Student: This site on a fibronectin type III domain-containing protein from a Flavobacteriales bacterium mixes strands and loops, with several histidines, scattered charges and small nonpolar side chains. How can a helical minibinder bury such a surface while satisfying its polar groups?

The target sequence is MALGDMSKLVRTGFPPRKPAVRIGALHAPQNLVAHHGEHPGQVHVAWDPVRGARLYRMEMNDADPDRPDGWRAVAEVSHAHYAKVDLVSLRYYWFRVLAIGTAGESPYSVPAKSVAL

The starting binder is SVEELKRLMRELFANSSEEEKIEYRQELFYELPEEARSKVRNVLARVGDDSEDFYYSAIIEAASEFGTEDSLIELLERKKARQ

Here is the predicted structure of the unmutated complex.
């Protein structure tokens, strides 16, 4: 990540880049929201991006969010929103997300719940 | 103006790596005031278009609604100048 460093850009013969550890621990994604879509079986999820994140891992739980073994990964995305399709109509689903970057993985967000219509 | 913001985004992103675009998404969002950020989240959650283009459209519309286009334009001009 050369852009966050005050080093001057050298066009040719760039010196070997020292490891630039510019990262505090990634914080949990904040303000997760989940909402049903206009079509059956859809739930849409969005959250605030995490500085330093390169990817997000989305997990879903179709039962009790307090049971750790009920969570399963359903996507990895590089932007702070996701649309799940092909869910069972008239069922509640819980979602949570963590951020992934060079600092490692963040804690999980607070879960959000929505019904699929 | 919204048109100037769209033009700057297209120009900047055409010459940017995927890693740079990820950083720009984060910076554009946090340049918005809190109420505009809330609008972006809610629009993304309600419409369900998970493309990057829709993400940027949501930011542009929120900036326009809350009158903060110039702040985003200034941010993008600084990034473009460093390319």
């Amino acid at each position: 990540m050369a852009l966050g460093d005050m080093s001057k850009l050298v066009r040719t013969g760039f010196p070997p880049r020292k490891p630039a550890v510019r990262i505090g621990a990634l914080h949990a994604p904040q303000n997760l929201v989940a909402h049903h879509g206009e079509h059956p079986g859809q739930v849409h999820v969005a959250w605030d991006p995490v500085r330093g994140a390169r990817l997000y891992r989305m997990e879903m739980n179709d039962a009790d969010p307090d049971r750790p073994d009920g969570w399963r990964a359903v996507a990895e995305v590089s932007h702070a929103h996701y649309a799940k399709v092909d869910l069972v109509s008239l069922r509640y689903y819980w979602f949570r997300v963590l951020a992934i970057g060079t600092a490692g993985e963040s804690p999980y967000s607070v879960p959000a719940k929505s019904v699929a219509l | 103006s919204v048109e100037e913001l769209k033009r700057l985004m297209r120009e900047l992103f055409a010459n940017s790596s995927e890693e740079e675009k990820i950083e720009y998404r984060q910076e554009l969002f946090y340049e918005l005031p809190e109420e505009a950020r809330s609008k972006v989240r809610n629009v993304l959650a309600r419409v369900g278009d998970d493309s990057e283009d829709f993400y940027y459209s949501a930011i542009i519309e929120a900036a326009s609604e809350f009158g903060t286009e110039d702040s985003l334009i200034e941010l993008l001009e600084r990034k473009k100048a460093r390319q």

Tutor: It has to balance close packing with well-placed hydrogen bonds, and editing the binder lets us examine that balance. All the structures and binding effects here come from computation, not experiment.

Student: What does Ala45→Val/Asp50→Asn do to the starting design?

Tutor: Predicted affinity is higher, and this becomes the current lead. In the binder's third helix, Val45 keeps alanine's backbone hydrogen bond to target His44 and adds packing against the target strand residues Val33, His35, His44 and Val45. The binder's loop residue Asn50 reaches target Ala83, packing there and hydrogen bonding to its backbone. Binder Glu19 also gains a salt bridge to target Arg54. Fuller packing plausibly helps, though neither edit can take sole credit.

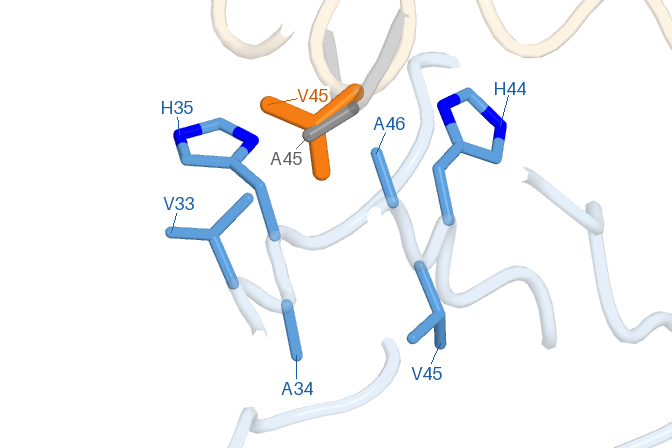
Ala45→Val beside target Val33, His35, His44 and Val45, with the old side chain gray, the new one orange and the target blue. In every panel, a dashed line is a polar contact in that particular model; the text goes by what most predictions agree on, which may be fewer bonds.

Student: And Phe29→Trp, in the second helix?

Tutor: The modelled interaction gets weaker. Tryptophan rests on target Asp48 and Pro49 just as phenylalanine does, while binder Leu44 loses contact with target Ala46. The larger ring finds no new partner and may nudge the binder out of place.

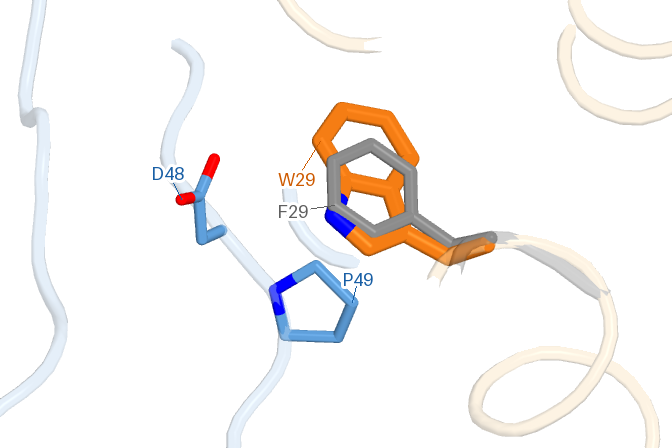
Phe29→Trp with target Asp48 and Pro49, the two binders superimposed.

Student: What about Asn42→Gln/Val47→Arg?

Tutor: This is expected to be a stronger binder, so both edits join the current lead. Position 42, in the third helix, has no steady target contact either way, and loop position 47 only grazes target His44. Elsewhere, binder Ile22 gains packing on target Arg54 while some other packing disappears. The contacts leave the gain largely unexplained.

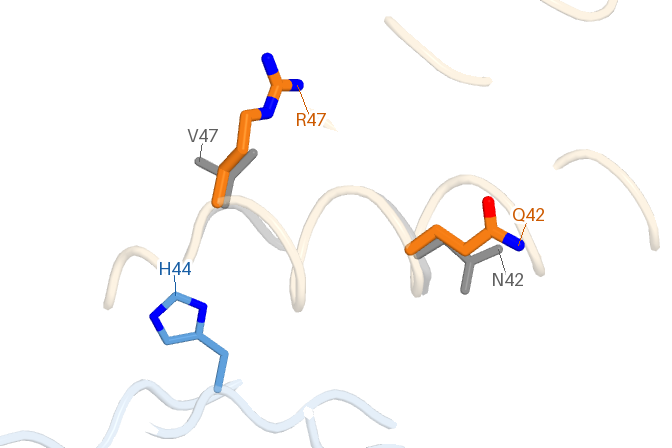
Asn42→Gln/Val47→Arg, shown with target His44.

Student: How does Tyr55→Ala fare in the fourth helix?

Tutor: Predicted affinity is much lower. Tyrosine lies against target His81, whereas alanine makes no lasting contact, and the binder adopts a different pose. As this is a single edit, it suggests that the tyrosine side chain helps fix the binding orientation.

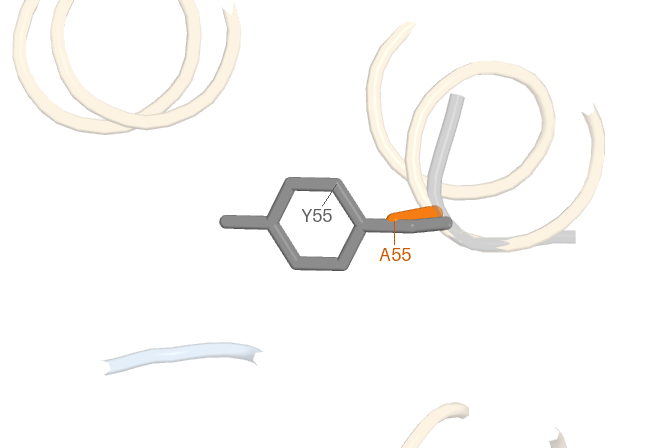
Tyr55→Ala with the binders superimposed and no target residue near enough to draw.

Student: Suppose the step is Val45→Ala/Tyr55→Phe?

Tutor: The modelled interaction gets much weaker. The pose changes: Ala45 gives up valine's strand contacts and merely brushes target His36, while Phe55 sits on target Leu90 instead of His81. Keeping an aromatic ring does not preserve the arrangement here, but we cannot separate the missing hydroxyl from the smaller residue at 45.

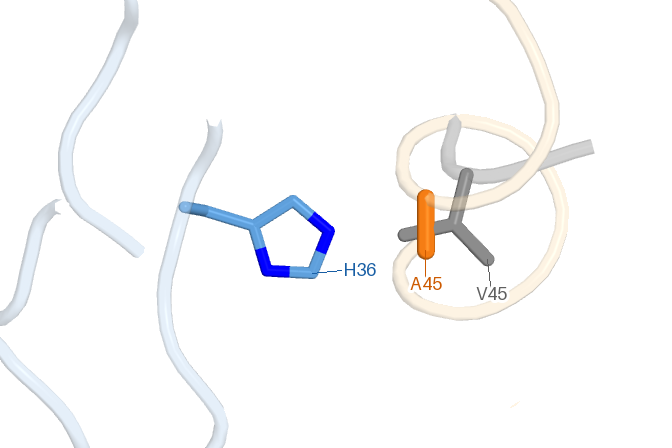
Val45→Ala near target His36, with the binders superimposed.

Student: What happens with Ile22→Val?

Tutor: The variant is expected to be a weaker binder. From the second helix, isoleucine packs against target Arg54, whose long side chain offers a nonpolar flank. Valine, one carbon smaller, only skims target Ala53, Arg54 and Ser78, so the extra reach seems to matter.

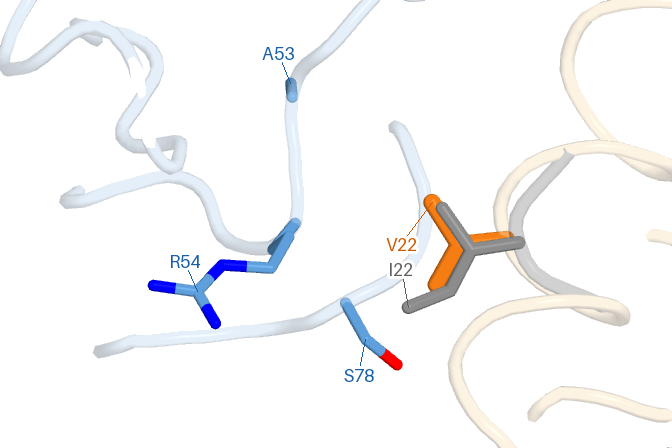
Ile22→Val among target Ala53, Arg54 and Ser78.

Student: And Asn50→Asp/Ser51→Asn, in the loop?

Tutor: Predicted affinity is essentially unchanged, and the current lead stays. Asp50 keeps a backbone hydrogen bond to target His79 but loses contact with target Tyr82 and Ala83. Asn51 lacks serine's backbone hydrogen bond to target His81. Those contacts are apparently dispensable in this combination, or offset by binder Gln26 packing on target Arg51.

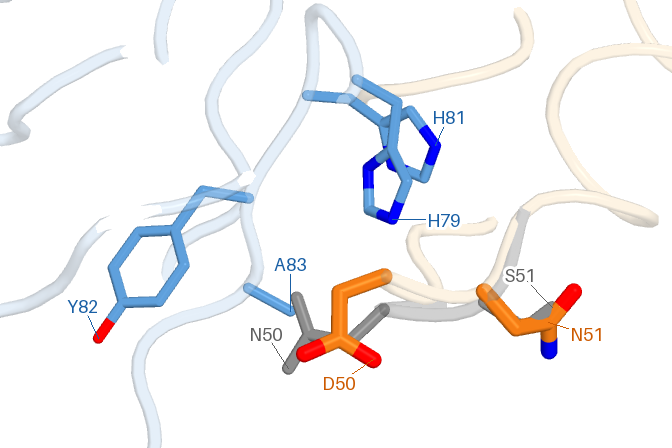
Asn50→Asp/Ser51→Asn alongside target His79, His81, Tyr82 and Ala83.

Student: Where does Asp53→Glu leave us?

Tutor: The modelled interaction gets stronger, and Glu53 is carried into the current lead. Neither residue touches the target steadily, so the effect is probably indirect. Glutamate suits a helix better than aspartate and may steady the fourth helix, where binder Tyr55 now also packs on target His79. Binder Val45, however, loses some packing.

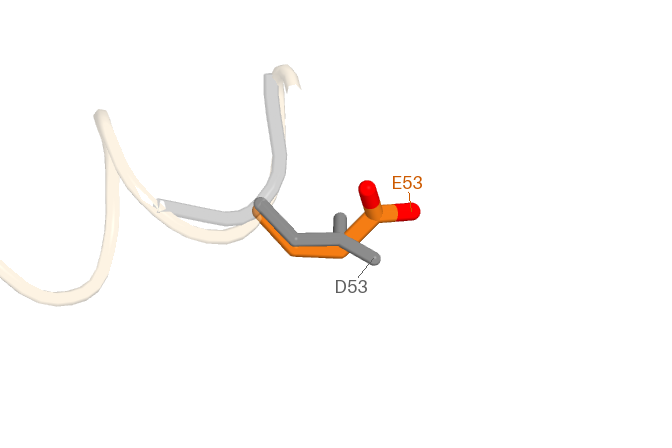
Asp53→Glu, with no target residue close enough to be drawn.

Student: What comes of Arg25→Gln/Leu44→Ala?

Tutor: Predicted affinity is lower. Arg25, in the second helix, hydrogen bonds to both the side chain and backbone of target Ser78; glutamine bonds to target His79 instead. Leu44, in the third helix, packs on target Ala46 and His81, which alanine hardly reaches. Either loss could contribute.

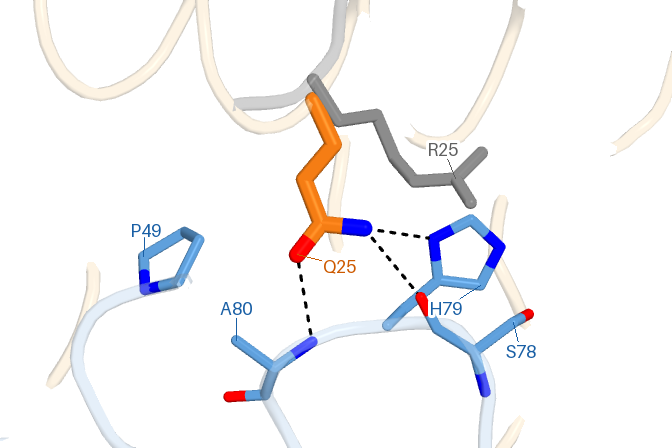
Arg25→Gln near target Ser78, His79 and Ala80.

Student: How about Tyr30→Arg/Tyr55→Trp?

Tutor: This is expected to be a much weaker binder. In the current lead, Tyr30 in the second helix packs on target Pro49 and hydrogen bonds to its backbone, while Tyr55 covers target His79, Ala80 and His81. The variant has no reliable predicted placement, so its contacts cannot tell us which edit matters more.

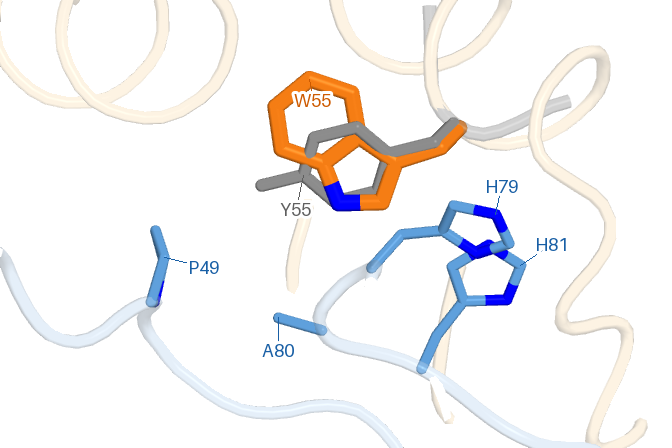
Tyr55→Trp laid onto the current lead's pose, with target Pro49, His79, Ala80 and His81.

Student: And Val43→Thr/Leu44→Ala, in the third helix?

Tutor: Predicted affinity is far lower. Position 43 has no steady target contact before or after, while Ala44 again falls short of target Ala46 and His81. Binder Glu52 and Tyr55 also come away from target His79. Both steps that shorten Leu44 lose ground, which points to its nonpolar bulk, although a polar threonine might also disturb the binder's own packing.

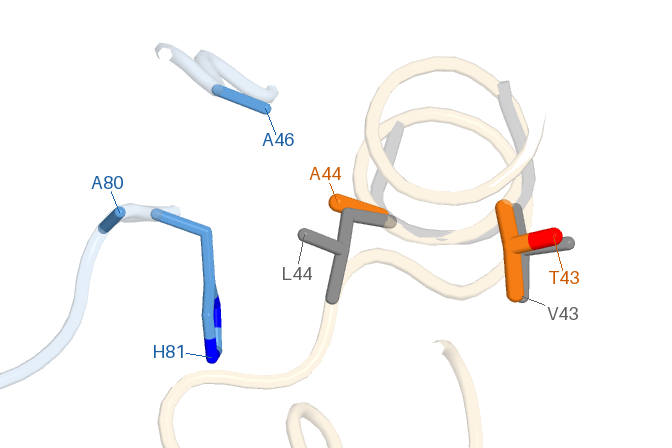
Val43→Thr/Leu44→Ala with target Ala46, Ala80 and His81.

Student: What does Val45→Ala/Arg47→Val give?

Tutor: A much weaker modelled interaction. Ala45 retains the backbone hydrogen bond to target His44 but none of the packing on target His35, His44 and Val45. Position 47 stays marginal with either residue. Lost strand packing is the more visible explanation and fits the first step, though the edits are not separated.

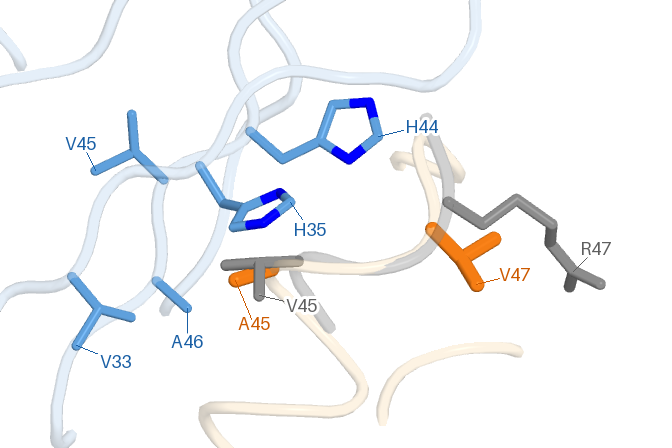
Val45→Ala/Arg47→Val facing target His35, His44 and Val45.

Student: What is the effect of Gln26→Leu/Gly48→Ala?

Tutor: Predicted affinity is much lower. From the second helix, Gln26 hydrogen bonds to the backbone of target Val50, Gly52 and Ala53. Leucine packs on that loop but cannot form those bonds, probably leaving polar groups covered and unpaired. In the binder's loop, Ala48 trades glycine's backbone hydrogen bond to target His44 for packing. Either exchange could be costly.

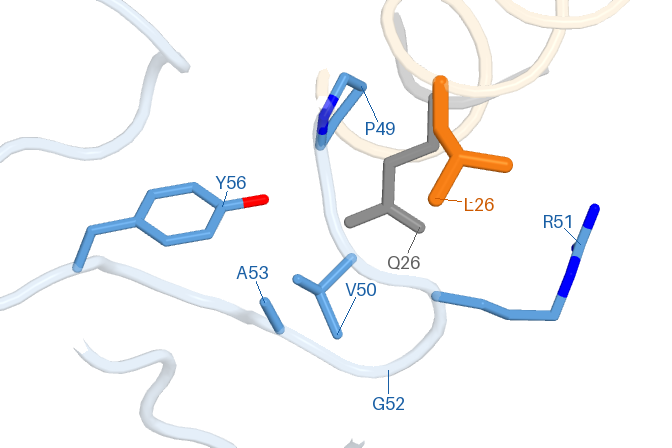
Gln26→Leu against the target loop from Pro49 to Ala53.

Student: And Tyr30→His/Glu52→Gln?

Tutor: The modelled interaction gets weaker. His30 keeps the hydrogen bond to the backbone of target Pro49, but its packing moves from that proline to target Arg51. Gln52, in the fourth helix, touches target His79 as glutamate does, while binder Tyr55 loses that contact. The smaller ring or the lost charge may be responsible.

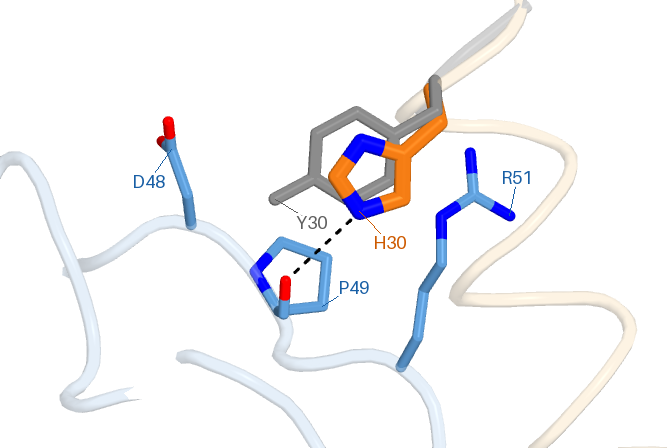
Tyr30→His beside target Asp48, Pro49 and Arg51.

Student: How does Arg47→Val/Tyr55→Ala turn out?

Tutor: It is expected to be a far weaker binder. No dependable pose emerges, so there are no new contacts to compare. Arg47 has only a glancing contact with target His44 to lose, whereas Tyr55 spans target His79 to His81. The earlier single edit at 55 suggests that removing the tyrosine could be enough.

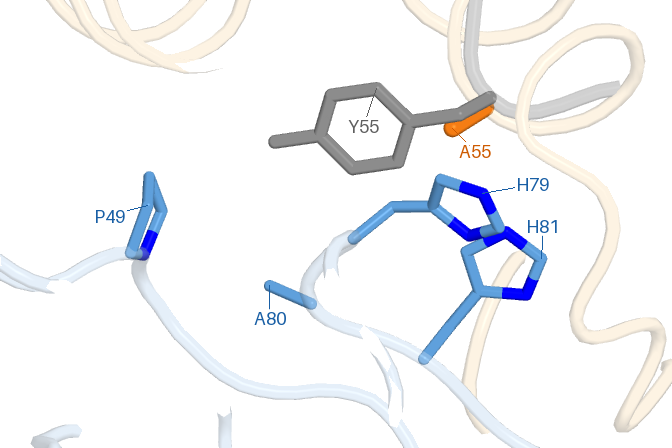
Tyr55→Ala placed on the current lead's pose, with target Pro49, His79, Ala80 and His81.

Student: What about Phe29→Ile/Phe54→Ile?

Tutor: Predicted affinity is lower. Ile29 keeps target Pro49 but loses Asp48. Ile54, in the fourth helix, packs on target His81 more than phenylalanine does, while binder Arg25 loses its bond to the backbone of target Ser78. Taken with the tryptophan step, this hints that phenylalanine has a suitable size and shape at 29, though the edit at 54 clouds the comparison.

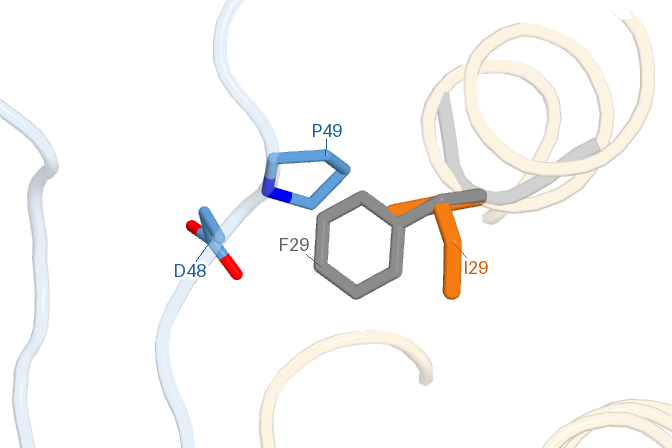
Phe29→Ile next to target Asp48 and Pro49.

Student: And Arg25→Glu by itself?

Tutor: The modelled interaction gets weaker. Like glutamine, glutamate hydrogen bonds to target His79 and abandons Ser78. Arginine's length and hydrogen-bond donors seem better matched to that serine, since a carboxylate cannot donate to a backbone carbonyl.

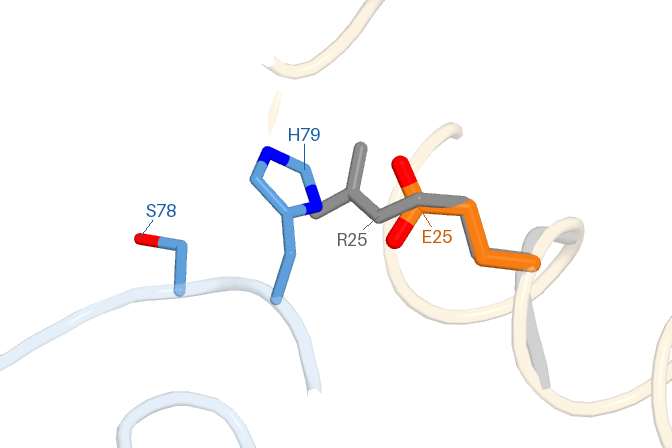
Arg25→Glu with target Ser78 and His79.

Student: What follows from Glu18→Gln/Asn50→Val?

Tutor: Predicted affinity is far lower. Gln18, in the second helix, just brushes target Ser78, where glutamate has no steady contact. Val50 still packs on target Tyr82 and Ala83, and swaps the hydrogen bond to the Ala83 backbone for a backbone bond to target His79. The Asp50 variant loses the Ala83 bond without a net cost, so that loss seems insufficient. Branched valine may strain the loop, or the charge at 18 may matter.

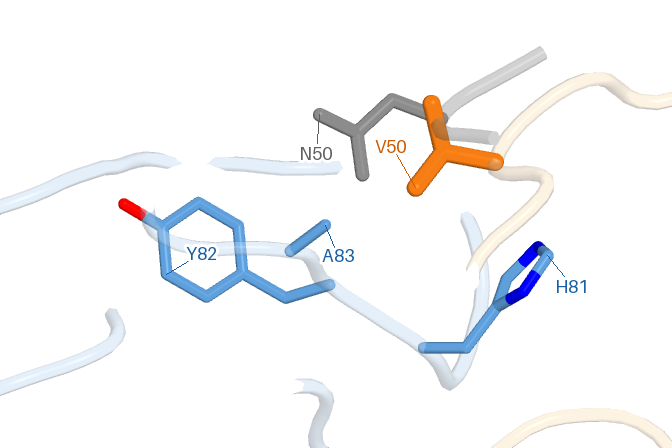
Asn50→Val near target His81, Tyr82 and Ala83.

Student: And Arg25→Tyr/Glu52→Tyr?

Tutor: The variant is expected to be a much weaker binder. Tyr25 loses the bonds to target Ser78 and scarcely meets His79. Tyr52 picks up a hydrogen bond to that serine and still packs on the histidine, but binder Val45 loses its backbone bond to target His44. The bulky rings may shift the binder enough to loosen its hold on the strand.

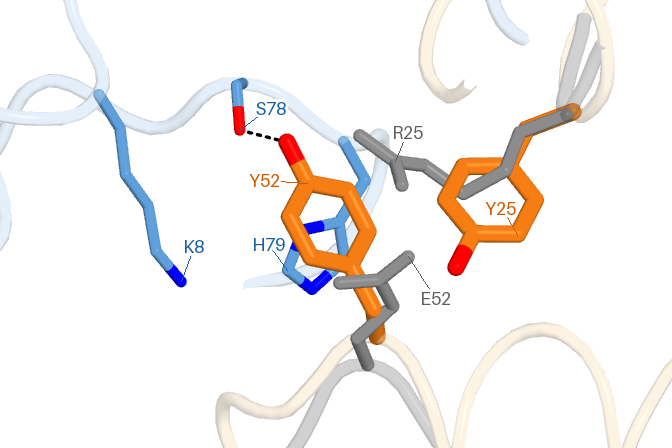
Arg25→Tyr/Glu52→Tyr with target Lys8, Ser78 and His79, the binders superimposed.

Student: Which design comes out best overall?

Tutor: The one carrying Asn42→Gln/Ala45→Val/Val47→Arg/Asp50→Asn/Asp53→Glu. Its predicted affinity is much higher than that of the starting design, and its interface is modelled with confidence.

Its sequence is SVEELKRLMRELFANSSEEEKIEYRQELFYELPEEARSKVRQVLVRRGDNSEEFYYSAIIEAASEFGTEDSLIELLERKKARQ

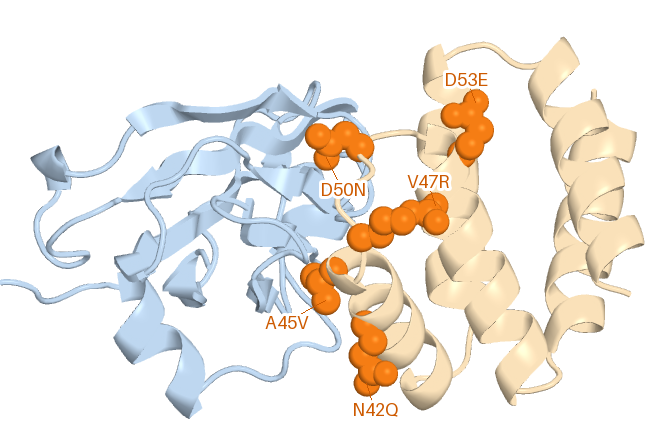
The whole final complex, with the target pale blue, the binder pale orange and side chains that differ from the start as orange spheres.

Student: So what does this target want from a binder?

Tutor: The predictions favor nonpolar packing against the strands and hydrogen bonding to the loops. Single edits give the clearest support to binder Tyr55 over target His79 to His81, a long donor like Arg25 at target Ser78, Ile22 against target Arg54, and Phe29 on target Asp48 and Pro49. Glutamate is preferred to aspartate at binder position 53, despite lacking steady target contact.

Paired edits suggest keeping binder Leu44 and Val45 to fill the space against the strands, Gln26 and Tyr30 to bond to the target's loop backbone, Gly48 beside target His44, and a small polar residue at 50. The modelled interface also has salt bridges from binder Glu19 to target Arg54 and from binder Arg41 to target Asp48, though no step tests them directly.

The predictions argue against trimming the binder's packing residues, enlarging the ring at 29, or replacing its hydrogen-bonding side chains with nonpolar or bulky ones. Above all, they favor leaving Tyr55 in place, since every variant that alters it loses or changes the modelled pose.